A binder at this site must cover a largely helical surface where greasy side chains lie beside polar ones, without stranding the polar groups it cuts off from water. The target is an anti-sigma factor antagonist from Marinactinospora thermotolerans, and the binder is a nanobody. All structures and binding effects here come from computation rather than measurement.

Target sequence: MHAPCAHDAPLLVPAPVEIDMDVADEFGRHLTEAIAAGPRRVIVDMTRTVFCDSSGISAIMAAFNRIHAGGPLLCLAAPHPRVRRVLTIVGLDLLMPVHADLDEALTG

Starting nanobody: QVQLVESGGALVQPGGSLRLSCAASGFTSPILQMRWYRQAPGKEREWVAGMLVLINLISYEDSVKGRFTISRDDARNTVYLQMNSLKPEDTAVYYCNVLSKRNYWGQGTQVTVSS

Predicted complex (target, then binder):
């Protein structure tokens, strides 16, 4: 069996502009698919995200909890300051890296 | 010394209910999540339910939503899993997990749902 080298590169998952109950299930599904693909790192690209409510937080939390030992590192990148404040209040930044910008996330 | 002790696993008929308990002790660092996992024979351990402790945000795996309820008793540092409308596919060893500076696991408690 031949394993491709694609798993060495981080996998970017773009986050919606607003992560609310209308889109949280679909966003969560995309995160779960990215994790299952087996990269070393999955980066949630939040550069365009300006809103995230409890349904969005729950989707990220569920994706994090589905990662098996030895599975991908889930990272959040470039959230708007308002969104970053929410992530900090709920404690997600204690579970996974939250990078100030996408370049920081890509270099690790 | 950190200890997690699960209890409440039993043999029960389909449609029945069980309540699992996990008593946590010995933690010196903040607890970030309290979670339940399960492992059926021949399968990988899978996440069932979790609570983000700081704000009590709860999330469930889709297959258990509406049937299982996670809760905790802050005074006794105990987390519970109320399992209703049990099905044969819920048969598994259920593990308590506490995420603090690292993952801490209980020994597991067997739940068997069979006629």
């Amino acid at each position: 069996m031949h394993a491709p080298c694609a798993h060495d590169a981080p996998l970017l998952v773009p986050a919606p502009v607003e992560i609310d109950m209308d889109v949280a299930d679909e966003f969560g599904r995309h995160l779960t698919e990215a994790i299952a693909a087996g990269p070393r790192r999955v980066i949630v690209d939040m550069t365009r995200t300006v809103f995230c409510d409890s349904s969005g937080i729950s989707a990220i939390m569920a994706a994090f909890n589905r990662i098996h030992a030895g599975g991908p590192l889930l990272c959040l990148a470039a959230p708007h300051p308002r969104v970053r404040r929410v992530l900090t209040i709920v404690g997600l930044d204690l579970l996974m890296p939250v990078h100030a910008d996408l370049d920081e996330a890509l270099t690790g | 010394q950190v200890q997690l002790v699960e209890s409440g696993g039993a043999l029960v008929q389909p449609g029945g209910s069980l309540r699992l308990s996990c008593a946590a002790s010995g933690f010196t660092s903040p607890i970030l999540q309290m979670r339940w996992y399960r492992q059926a024979p021949g399968k990988e351990r899978e996440w069932v339910a979790g609570m983000l402790v700081l704000i009590n945000l709860i999330s469930y795996e889709d297959s258990v939503k509406g049937r299982f309820t996670i809760s905790r008793d802050d005074a006794r540092n105990t987390v519970y899993l109320q399992m209703n409308s049990l099905k044969p596919e819920d048969t598994a060893v259920y593990y308590c997990n506490v995420l603090s500076k690292r993952n801490y696991w209980g020994q597991g408690t067997q739940v068997t749902v069979s006629s």

Numbering is sequential along each chain, with no antibody scheme. Every swap is in the nanobody, and each candidate is built on and compared with the template, the best design so far.

What happens with L32V/L57Y/S59R? In CDR1, L32 rests against target L94 and L95; in CDR2, L57 meets target S54 and I57, and S59 meets target M61. The candidate is predicted to bind far worse, and its placement is unreliable. Lost nonpolar contact or crowding could be responsible, but no single swap can be blamed.

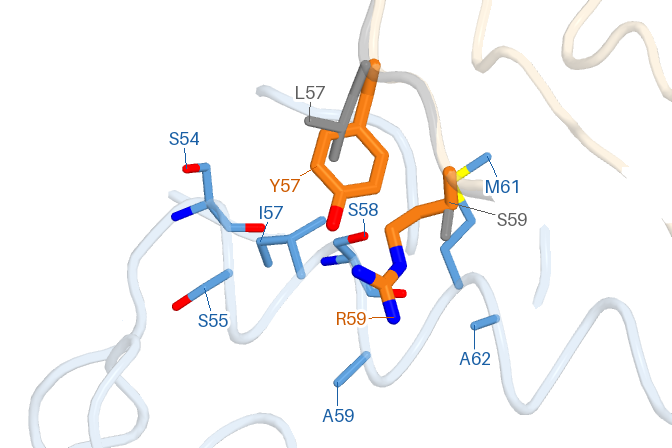
L57Y and S59R overlaid on the template's pose near target S54, I57 and M61, with old side chains gray, new ones orange and target residues blue. Throughout, dashed lines are the polar contacts of just the one model drawn; the description keeps to bonds found in a majority of the models.

How does Q33E/I58P/N103E fare? Q33 in CDR1 hydrogen-bonds to target N65 and touches target L95, I58 in CDR2 grazes target S58, and N103 in CDR3 has no lasting contact. By the score it is far inferior, with no dependable pose. Burying a charge at 33 may be costly, though that swap is not tested alone.

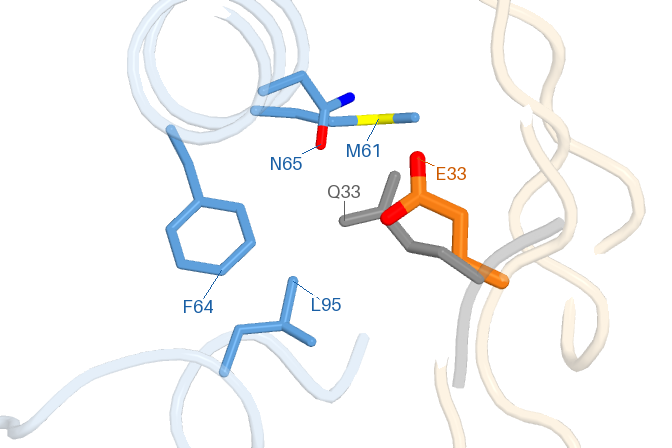
Q33E overlaid on the template's pose near target M61, F64, N65 and L95.

What does L52V do? This CDR2 leucine lies against target M61. A much weaker binder is expected, and no convincing complex emerges. Valine is also hydrophobic, but it is shorter and branches nearer the backbone, so reach and shape probably matter here.

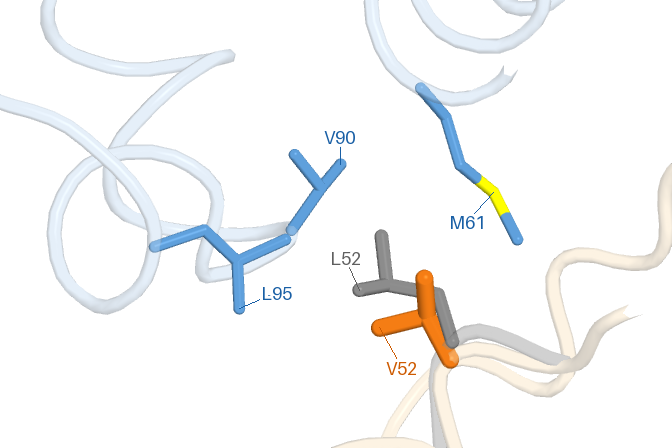
L52V overlaid on the template's pose near target M61, V90 and L95.

And R35H, in CDR1? The arginine hydrogen-bonds to target N65. Predicted binding is far worse, and the nanobody's position becomes uncertain. Histidine can form hydrogen bonds too, but it likely cannot reach as far as arginine.

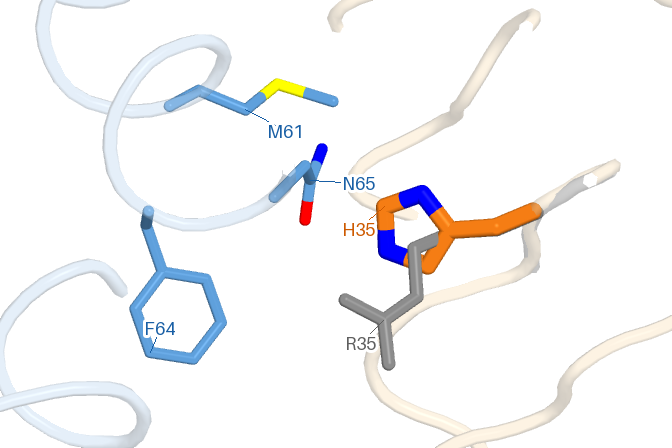
R35H overlaid on the template's pose near target M61, F64 and N65.

What follows from L52A/L57F? These leucines cover target M61 and target S54 and I57, respectively. The pair is far inferior by the score and yields no trustworthy pose. Given the valine result, shortening residue 52 may be enough to explain this, leaving the phenylalanine's effect unclear.

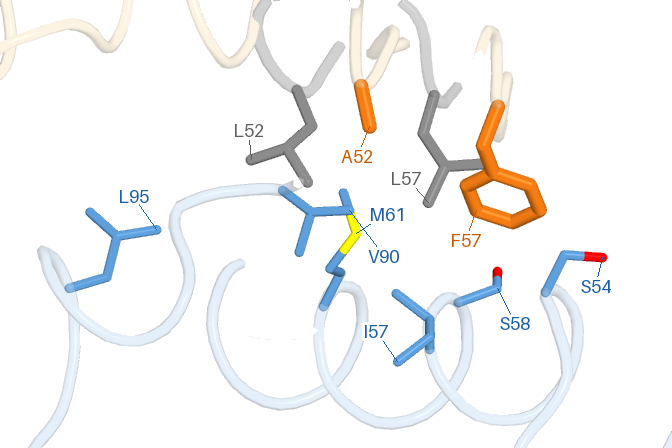
L52A and L57F near target S54, I57, M61 and V90.

Does I31P change anything? I31 sits in CDR1 without consistently touching the target. The candidate is predicted to bind about as well as the template, which stays unchanged. Proline makes no steady contact either, and the loop seems to tolerate it.

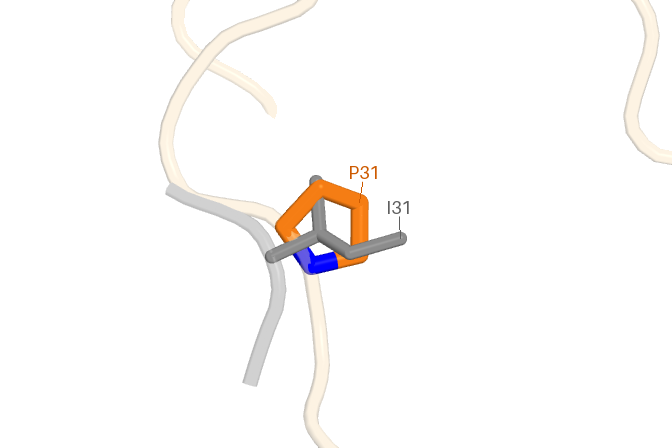
I31P, with no target residue near enough to show.

What about L99I? This CDR3 leucine sits against target F64. The candidate is expected to be a stronger binder and becomes the template. I99 keeps F64 and adds target L95, which the nanobody's Q33 stops touching. Moving the branch point apparently suits this nonpolar patch.

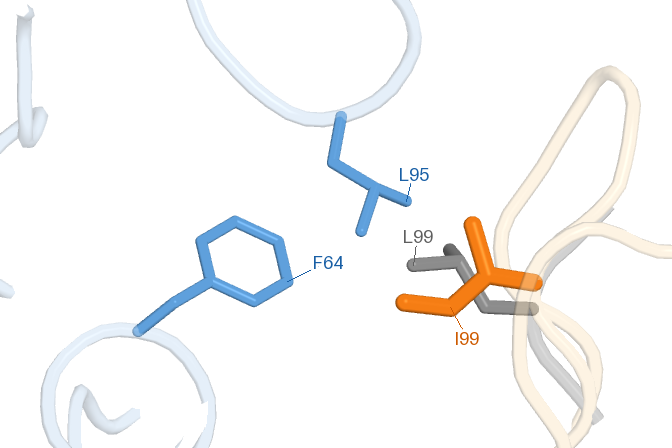
L99I beside target F64 and L95.

How does S29D/S59V/K101R compare? S59 touches target M61, while S29 in CDR1 and K101 in CDR3 have no regular partner on the target. It is superior by the score, and all three swaps carry forward. V59 meets target S58 and M61, D29 and R101 still lack steady contacts, and framework E44 loses its hydrogen bond to target H68. Better nonpolar packing at 59 is a plausible cause, but it is not isolated.

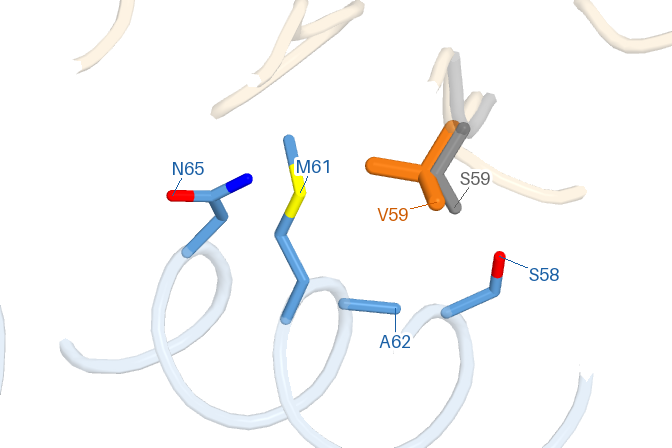
S59V among target S58, M61, A62 and N65.

What is the effect of V59G? The valine rests on target S58 and M61. The candidate is predicted to bind worse. Glycine only brushes M61, which suggests that a side chain here supplies useful packing; glycine may also loosen the backbone.

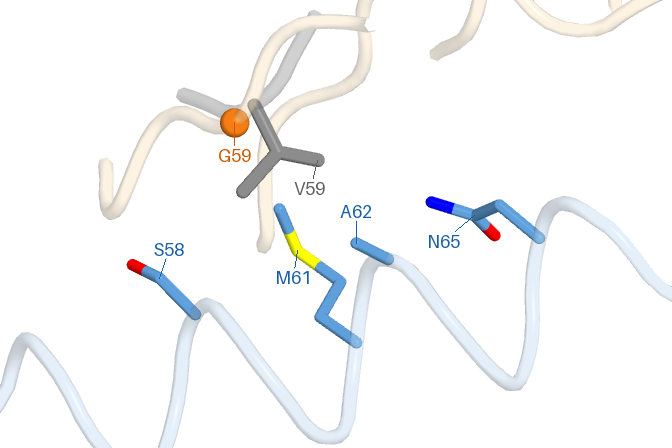
V59G among target S58, M61, A62 and N65.

Where does R35N/G50T/I55T lead? R35 bonds to target N65; in CDR2, G50 skims target M61 and N65, and I55 leans on target V90. A far weaker binder is expected, with no reliable placement. Asparagine may fall short of N65, T50 may crowd the interface, and T55 offers V90 less nonpolar surface, but these effects cannot be separated.

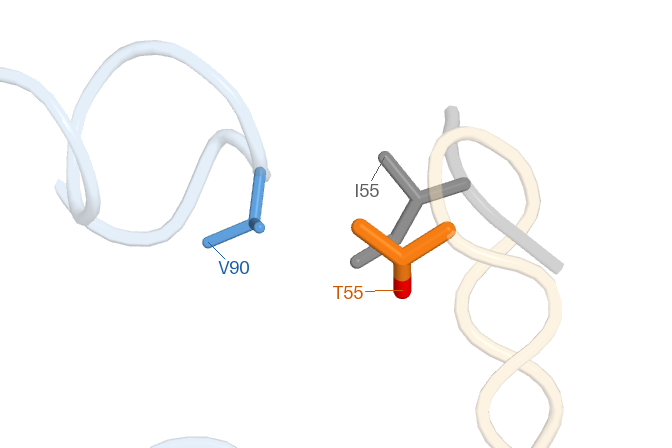
I55T beside target V90.

How does CDR2 respond to L54V/I55Y/L57S? L54 lightly touches target I89, V90 and G91, I55 meets target V90, and L57 lies on target I57 and S58. The result is far inferior by the score, and its binding mode is unresolved. Shrinking two leucines while adding a bulky ring plausibly spoils the loop's overall fit.

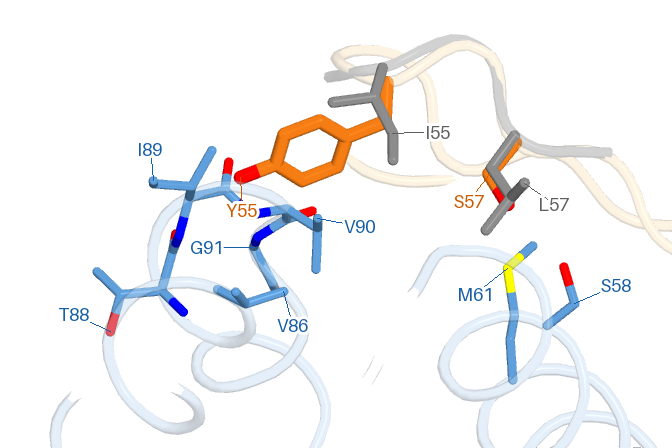
I55Y and L57S overlaid on the template's pose near target S58, M61, I89 and V90.

What does R35M do at the position that hydrogen-bonds to target N65? The candidate is predicted to bind much worse and has no credible pose. Methionine is long and flexible but lacks arginine's charge and hydrogen-bond donors. Taken with histidine and asparagine, this suggests the position needs both reach and a polar tip.

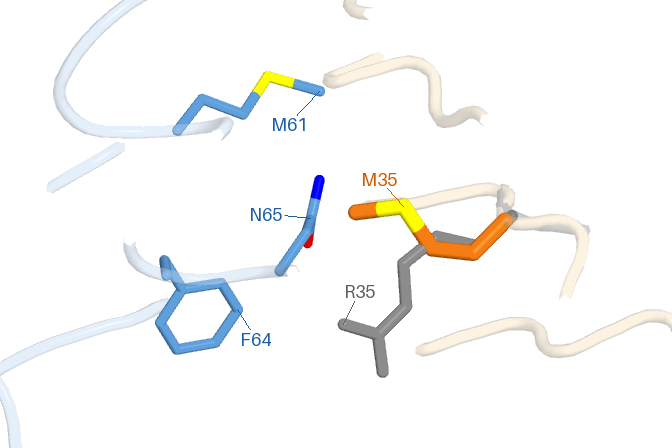
R35M overlaid on the template's pose near target M61, F64 and N65.

What comes of I58P/V59I? In this template I58 has no persistent target contact, and V59 touches target S58 and M61. The pair is expected to make a stronger binder and becomes the new template. P58 grazes target S58, and I59 covers target M61 and A62. The nanobody's L52 gains target L92, while its Q33 loses target M61. A stiffer backbone and a larger aliphatic group may together seat CDR2 more snugly.

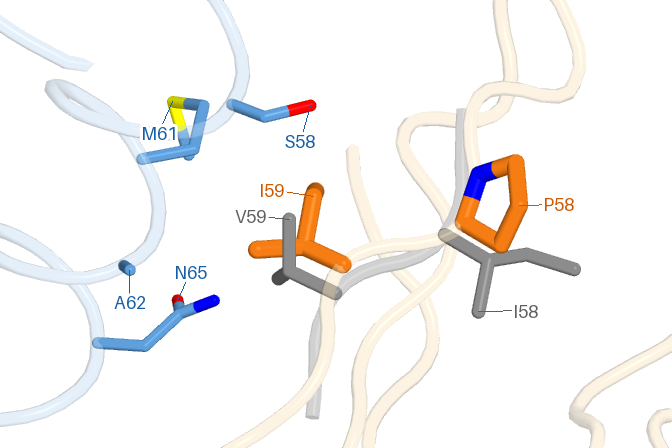
I58P and V59I near target S58, M61, A62 and N65.

How do the aromatic swaps L32F/L52Y perform? L32 contacts target L94 and L95, and L52 now nestles among target M61, V90 and L92. By the score the candidate is far inferior, and its pose cannot be trusted. One or both rings may be too bulky for the spaces the leucines fill.

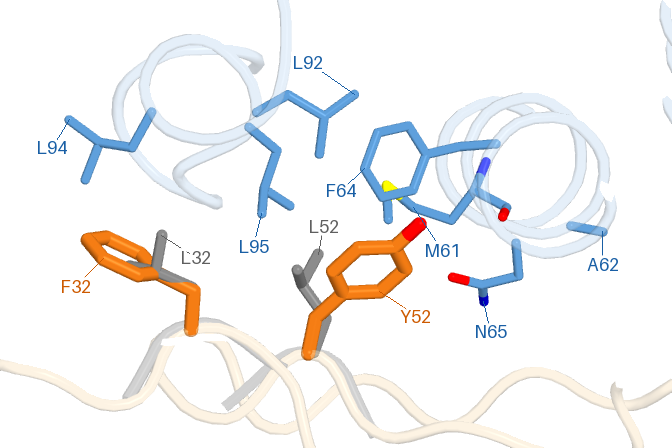
L32F and L52Y overlaid on the template's pose near target M61, L92, L94 and L95.

What about L57R, where the leucine lies against target I57? Predicted binding is far worse. R57 touches target S54 and hydrogen-bonds to its backbone and side chain, as well as to target S58, and E44 regains target H68. However, the I57 contact disappears, L52 loses target V90 and L92, and I59 loses target A62. The new polar bonds apparently cannot repay the lost hydrophobic packing.

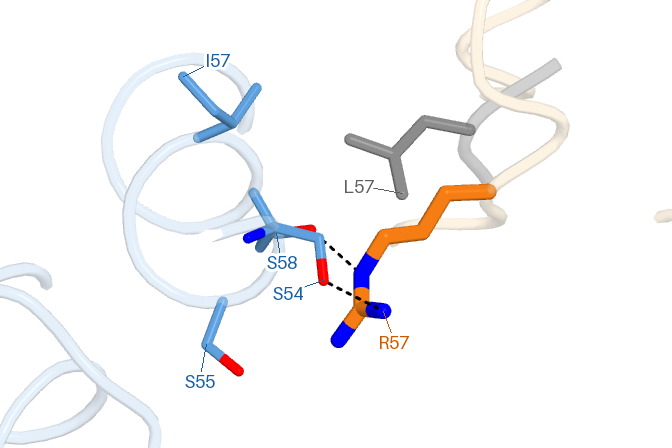
L57R near target S54, S55, I57 and S58.

What does the reversion P58I do? The proline makes only glancing contact with target S58. This candidate is expected to be a weaker binder, and I58 has no steady target contact. So small a contact change explains little; proline more likely helps by shaping the backbone. That also turns suspicion toward the glutamates in Q33E/I58P/N103E, although that candidate had a different template.

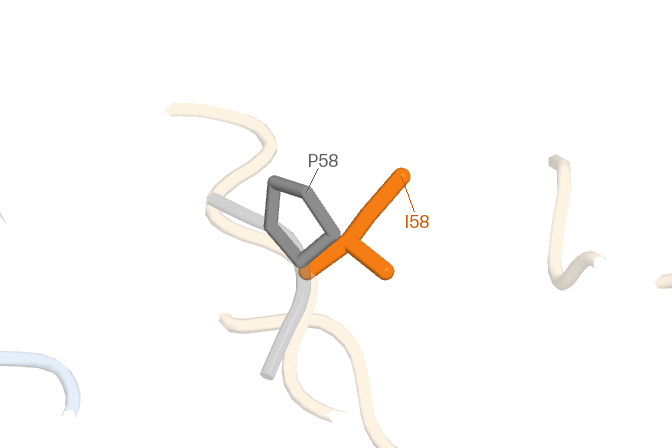
P58I, with no target residue near enough to show.

How does L57F/I59P turn out? L57 meets target I57, and I59 spans target M61 and A62. The candidate is inferior by the score. F57 spreads over target S54, I57 and S58, and I55 gains target I89, but P59 keeps only target M61. L52 loses target V90 and L92, and framework W47 loses target R66. Local gains seem to come at the expense of the wider fit, though neither swap is isolated.

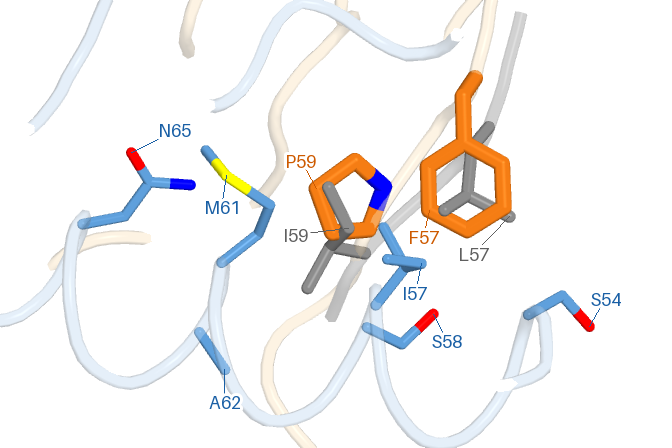
L57F and I59P near target S54, I57, S58, M61 and A62.

The best design overall is therefore the template carrying S29D/I58P/S59I/L99I/K101R. It is predicted to bind far better than the starting nanobody, with a confidently modelled interface.

Final nanobody: QVQLVESGGALVQPGGSLRLSCAASGFTDPILQMRWYRQAPGKEREWVAGMLVLINLPIYEDSVKGRFTISRDDARNTVYLQMNSLKPEDTAVYYCNVISRRNYWGQGTQVTVSS

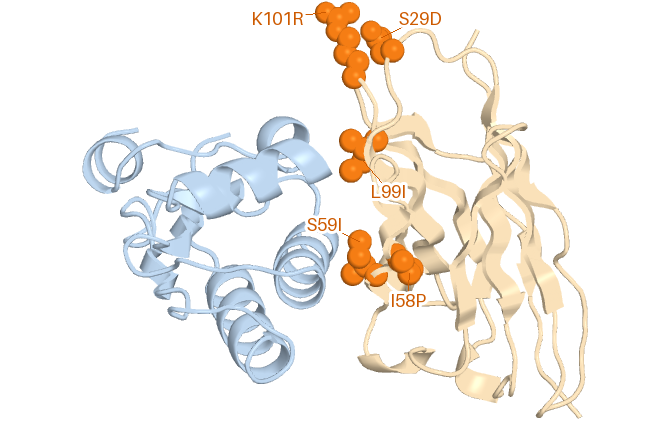
The final complex, with the target pale blue, the nanobody pale orange and side chains that differ from the start as orange spheres.

For this target, the predictions favor closely fitted aliphatic side chains around a polar anchor. The clearest preferences are leucine at 52 against target M61, V90 and L92, leucine at 57 against target I57, and isoleucine at 99 against target F64 and L95. Position 59 favors a branched nonpolar residue over target M61, with isoleucine also reaching A62, and proline beside it at 58 probably sets the backbone. The anchor is R35, joined by Q33, hydrogen-bonding to target N65. Less directly tested are L32 on target L94 and L95, L54 and I55 on target V90, and W47 on target A62, N65 and R66.

The predictions argue against shortening residue 52, replacing R35, putting glycine at 59, or trading packing at 57 for arginine's hydrogen bonds. Aromatic rings at 32, 52, 55 and 57 also call for caution, though they appear only alongside other swaps.